# A nanobody against a Pseudoalteromonas phosphotyrosine protein phosphatase

The surface this nanobody covered was formed by two helices of the phosphatase, the loops beside them and a little of the neighboring strands. It offered hydrophobic side chains interspersed with polar and charged ones.

The target sequence: MNLLFICSQNKLRSPTAESIFSDLPNVNVRSAGLNNNAEIPLGVDDVVWAHYIFVMEQAQIKKLRTYFKKHLKEQRVICLGIPDDYEYMEPALIKLFKQKVPQYINA

The starting nanobody: QVQLAETGGGLVQPGGARTLSCAASESIFKYSDMGWYRQAPGKPRELVAEIFLNNATAYGDSLKGRFTISRDNAANTVNLQMNNLAPEDTALYYCNAEYWANYQFTDYWGQGTQVTVSS

Every structure and every change in binding described here was predicted by computation, and none was confirmed by measurement. Residues are numbered sequentially along each chain, without antibody conventions.

At the start, the binder's CDR3 laid W100, Y103 and F105 across a patch that included target F21, L24, P25 and I105. From CDR2, F52 met target I20, M89 and I94, while binder D33, E50 and E98 formed salt bridges with target K98. Each mutant was compared with the best design so far, the parent.

## CDR2 beside target M89

A56V was predicted to stabilize the complex. The binder's alanine had only grazed target M89, whereas valine rested against M89, P91 and I94. Two extra methyl groups plausibly suited this hydrophobic spot, although other contacts moved too: binder E50, for instance, switched its salt bridge from target K98 to K95. This mutant became the parent.

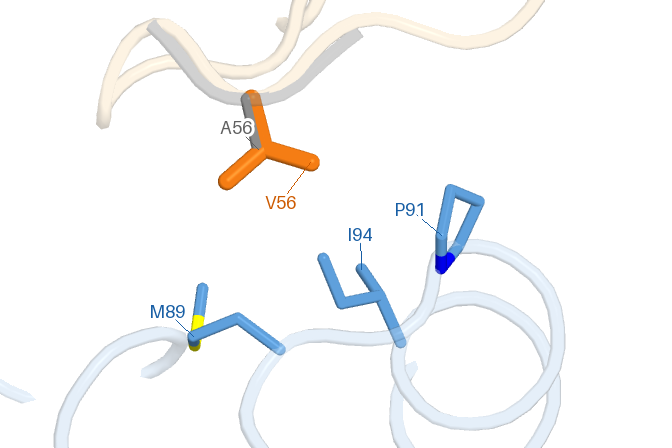
A56V near target M89, P91 and I94, with the old binder laid onto the new pose; in all close-ups the old side chain is gray, the new one orange and target residues blue. Dashes in these pictures mark polar contacts in a single prediction; the text goes by what most predictions agree on, which may be fewer bonds.

## CDR3 and CDR1 across the two helices

Once Y103F and F105L were introduced, the predicted interaction weakened sharply. Binder Y103 had covered target M1, N26, V27 and I105, and binder F105 had touched F21, L24, K98 and P102. The mutant could not be placed reliably on the target, so it had no new contacts to inspect. Losing an aromatic ring seemed a larger change than losing a hydroxyl, but this pair could not separate the two.

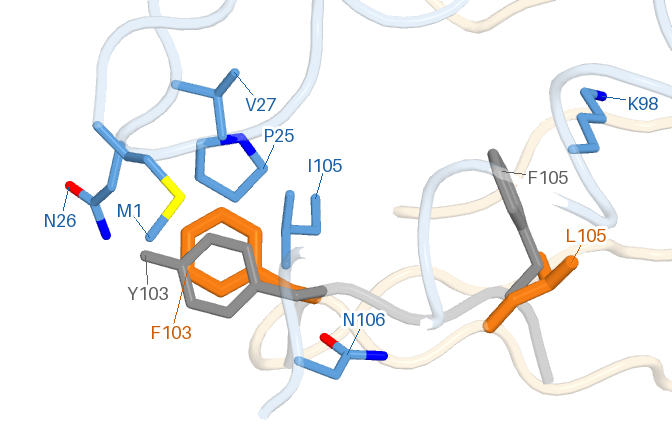
Y103F and F105L, shown with target M1, P25, N26, V27, K98, I105 and N106.

With D33G and Y103H, predicted affinity improved. Glycine gave up the CDR1 salt bridge to target K98, while binder E50 returned to that lysine. Histidine kept target M1 and I105, lost N26 and V27, and reached N106. Perhaps three carboxylates around one lysine had been more than it needed, but neither edit could be credited alone. Both were carried forward.

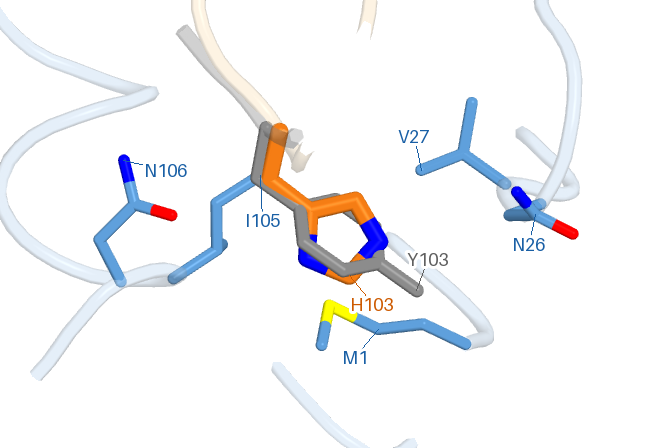
Y103H with target M1, N26, V27, I105 and N106.

Y31M left the modelled complex about as stable as before. Methionine leaned on target P25 just as the CDR1 tyrosine had, suggesting that this contact did not require a ring. The parent was retained.

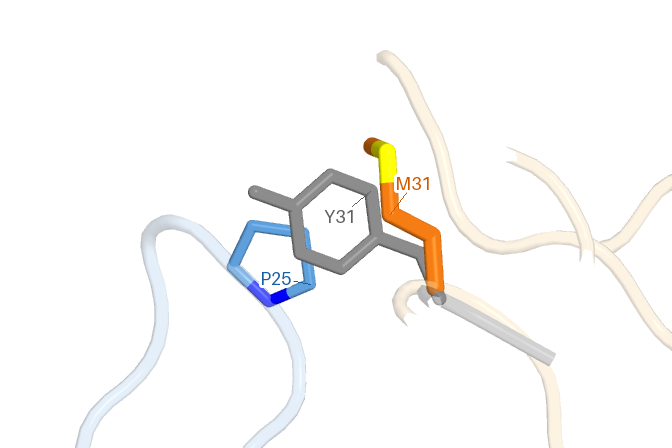
Y31M beside target P25.

After N102M, the predicted interaction persisted essentially unaltered. Both asparagine and methionine at this CDR3 position only brushed target N106. The added hydrophobic surface apparently found little to cover, and the edit was not kept.

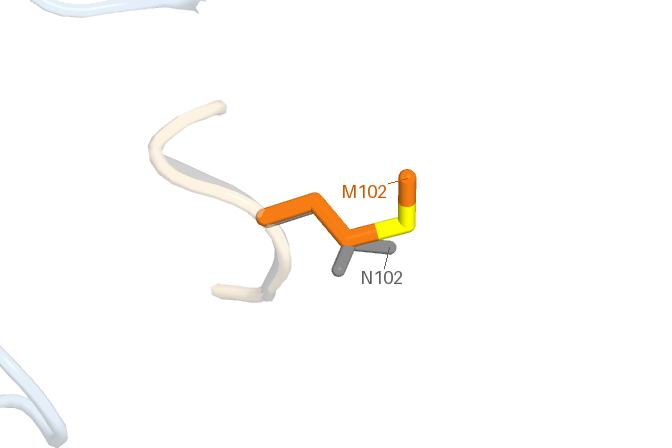
N102M, with no target residue close enough to be drawn.

## CDR2 and CDR3 on either side of the site

For T57A with H103F, computed affinity improved. Binder residue 57 was at the fringe of target M89 both before and after. Phenylalanine kept the histidine's contacts with target M1, I105 and N106 and recovered N26 and V27. Meanwhile, binder F52 and N54 settled against target S19, with N54 forming a hydrogen bond. A larger, less polar ring may have covered its patch better, though its effect was not separated from that of T57A. This mutant became the parent.

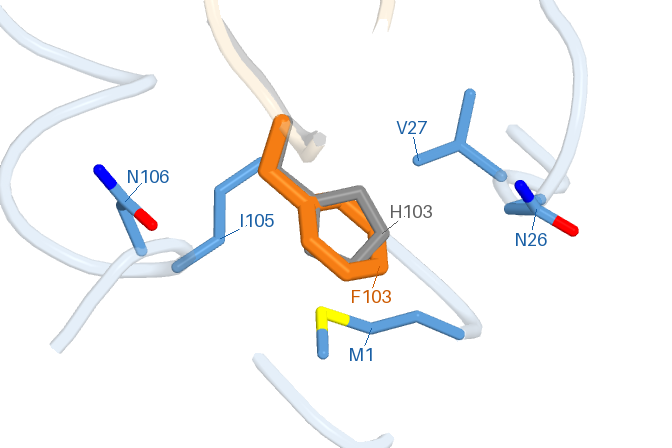
H103F with target M1, N26, V27, I105 and N106.

V56K with Q104K left the predicted stability about the same. Lysine at binder position 56 touched target S19 and M89, as valine did in this parent, presumably using the hydrocarbon part of its chain. At binder position 104, contact with target N106 gave way to a glancing touch on P102. Neither new charge found a salt bridge, and the parent stood.

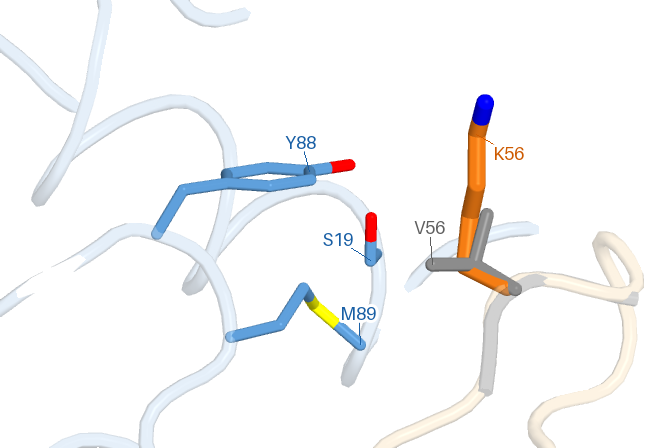
V56K near target S19, Y88 and M89.

When E98Q and F105N were introduced, the modelled interaction became far weaker. Binder E98 had formed a salt bridge with target K98, and binder F105 had lain between that lysine and target F21, L24 and P102. No trustworthy bound arrangement emerged for the mutant. It had lost both a charge and a large hydrophobic ring in one area, and either loss could have been responsible.

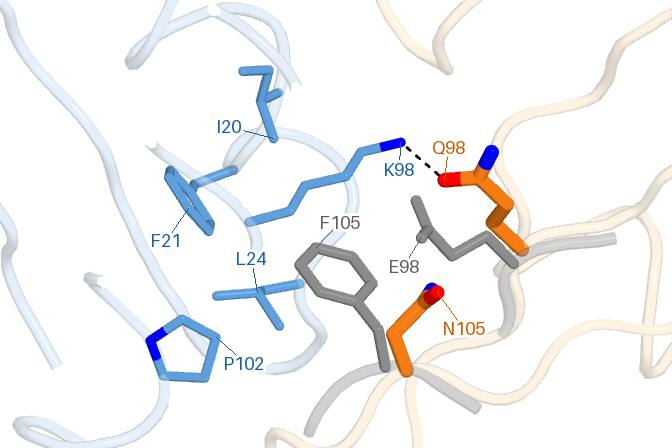
F105N and E98Q, shown with target I20, F21, L24, K98 and P102.

With L53N and N54Y, predicted affinity worsened. The CDR2 leucine had touched target D23 and L24; asparagine kept D23, lost L24 and hydrogen-bonded to the backbone of S22. Tyrosine at position 54 exchanged a hydrogen bond to target S19 for one to D23, and no longer lay against S19 or S22. Binder F52 also lost S19, and F103 lost N106. The new hydrogen bonds apparently did not repay the lost fit, so the pair was discarded.

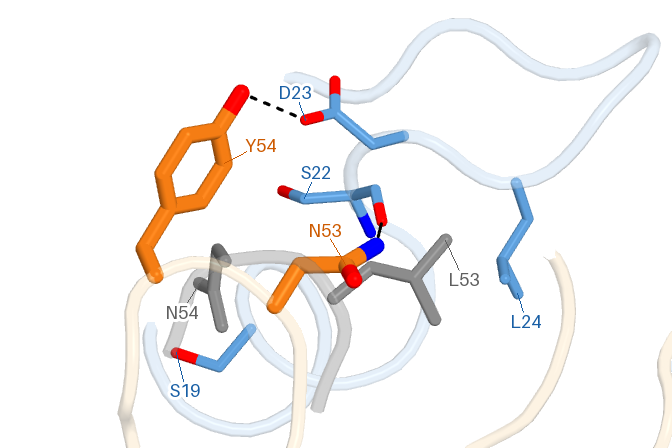
N54Y and L53N with target S19, S22, D23 and L24.

## The hydrophobic patch and its rim

Y31E with F105W left the computed stability roughly unchanged. Even glutamate at binder position 31 maintained contact with target P25. Tryptophan at position 105 kept target F21, L24 and K98, traded P102 for I20 and added a hydrogen bond to the K98 backbone. The site seemed able to accommodate a larger aromatic ring, but the pair offered no clear advantage and was not kept.

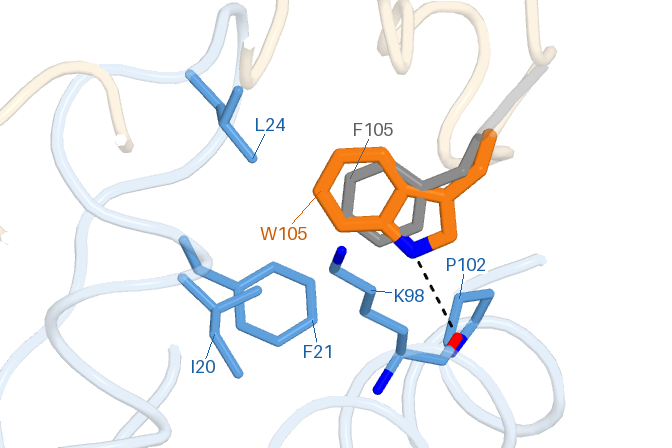
F105W with target I20, F21, L24, K98 and P102.

Once V56A and F103Y were introduced, the predicted interaction remained much as it was. Alanine kept target M89 but lost S19, and tyrosine touched the same target residues as phenylalanine. Valine had helped in the starting design, so its value may have depended on the surrounding residues. The parent did not change.

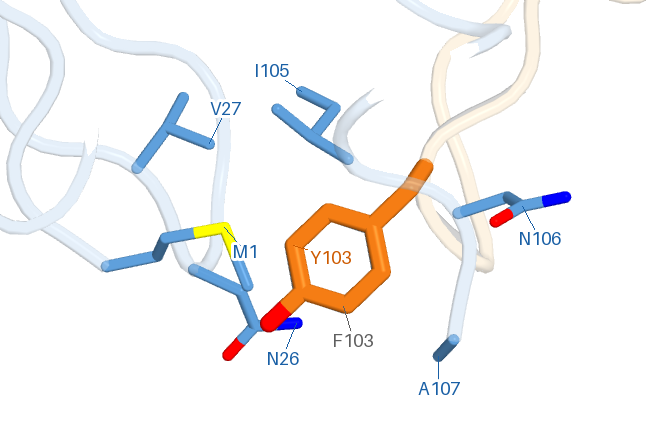
F103Y, in the mutant also carrying V56A, with target M1, N26, V27, I105, N106 and A107.

With F103Y alone, predicted affinity was maintained. Either ring covered target M1, N26, V27, I105 and N106, so the hydroxyl appeared to matter little. The parent kept its phenylalanine. This also cast suspicion on F105L in the earlier pairing of Y103F and F105L.

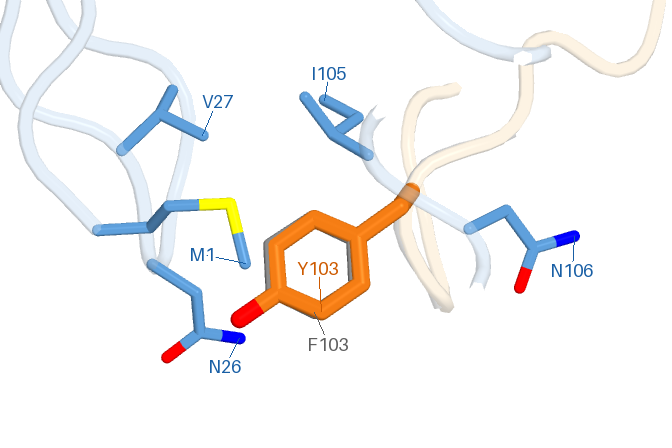
F103Y with target M1, N26, V27, I105 and N106.

V56K with F105L was predicted to destabilize the complex greatly. Lysine again held target S19 and M89, but leucine retained only K98, losing F21, L24 and P102. Binder F52, L53 and W100 gained contacts with target D23, while Y31 lost P25, suggesting a shifted pose. Because V56K had been tolerated in another pair, F105L was the likelier cause. Leucine was hydrophobic, yet probably lacked the ring's reach and flat face.

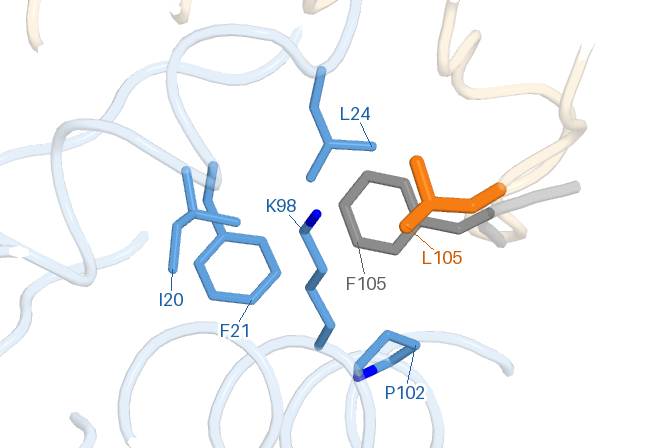
F105L with target I20, F21, L24, K98 and P102.

After L53M and F105S, the computed interaction weakened severely. Methionine stayed against target D23 and gained a backbone hydrogen bond there, but lost L24. Serine made no lasting contact where the phenylalanine had been. Binder W100 also lost target F21 and P25, including its hydrogen bond. The ring at position 105 may therefore have helped to seat the tryptophan, though L53M could have contributed. Neither edit was kept.

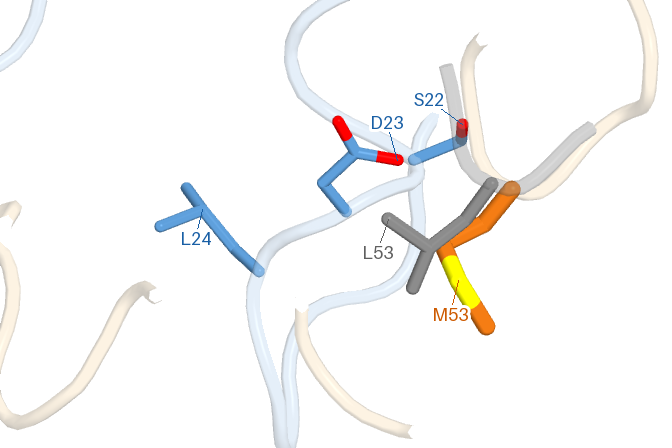
L53M near target S22, D23 and L24.

For Y31W, predicted affinity held about level, and the parent stayed. Tryptophan touched target P25, just as tyrosine, methionine and glutamate had. Such different side chains behaving alike suggested a permissive position on the rim of the interface.

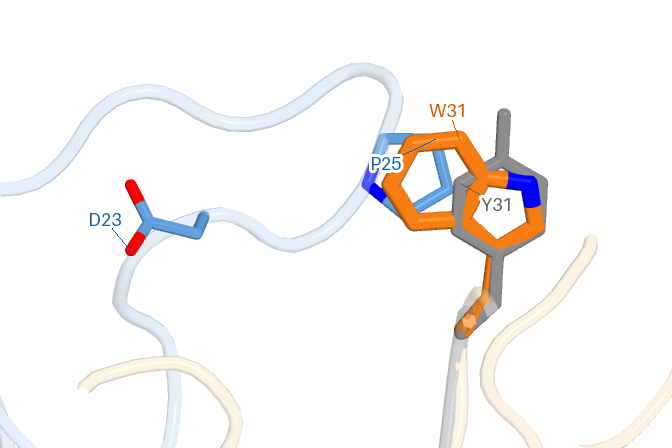
Y31W near target D23 and P25.

W100V greatly destabilized the modelled complex and was rejected. The CDR3 tryptophan had spanned target F21, L24, P25, P102 and I105 and hydrogen-bonded to the P25 backbone. With valine, the binder could not be positioned with confidence. This single edit marked W100 as a likely anchor, since valine could neither cover that area nor donate a side-chain hydrogen bond.

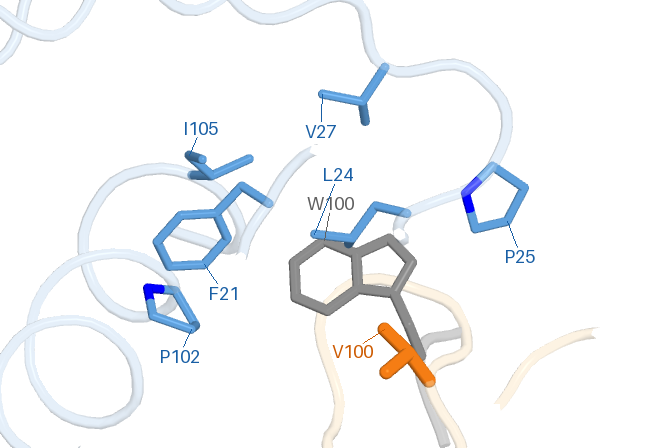
W100V, shown with target F21, L24, P25, V27, P102 and I105.

## CDR2 and the framework near target P91

Once A58R was introduced, the predicted interaction weakened sharply. The binder's alanine had touched only target M89, while arginine reached M89, P91 and I94. However, framework L47 lost target P91, and binder F52 lost target K98. A long, charged side chain on this hydrophobic spot probably disturbed its neighbors, so touching more of the target did not mean a better fit. The edit was dropped.

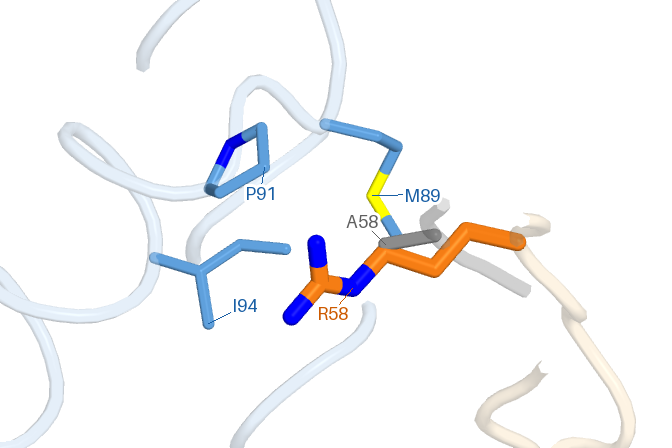
A58R with target M89, P91 and I94.

## The interface as a whole

The best design was the parent established by T57A and H103F. Relative to the start it carried D33G, A56V, T57A and Y103F. It was predicted to bind far better than the starting nanobody, and its interface was modelled with confidence.

Its sequence: QVQLAETGGGLVQPGGARTLSCAASESIFKYSGMGWYRQAPGKPRELVAEIFLNNVAAYGDSLKGRFTISRDNAANTVNLQMNNLAPEDTALYYCNAEYWANFQFTDYWGQGTQVTVSS

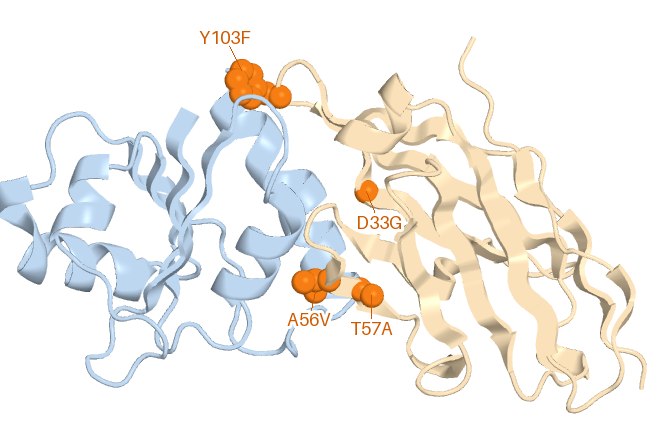
The whole final complex, with the target pale blue, the binder pale orange and the side chains that differ from the start as orange spheres.

Above all, the predictions favored aromatic CDR3 side chains over the target's hydrophobic patch. Binder position 100 called for tryptophan, with its broad ring and hydrogen bond to the target P25 backbone. Position 105 suited phenylalanine or tryptophan against target F21, L24 and K98. Every mutant with leucine, asparagine or serine there fared far worse, though each carried a second edit. Position 103 accepted phenylalanine or tyrosine over target M1, V27 and I105.

Around that core, the favored design paired binder E50 and E98 with target K98 and did without D33. It kept F52 against target I20, M89 and I94, L53 against L24, and N54 hydrogen-bonded to S19. Valine at binder position 56 helped initially but later seemed replaceable, and positions 31 and 102 tolerated the substitutions tried.

The predictions argued against shrinking the rings at binder positions 100 and 105, against replacing L53 and N54 together with asparagine and tyrosine, and against arginine at position 58, where a small alanine beside target M89 was preferred.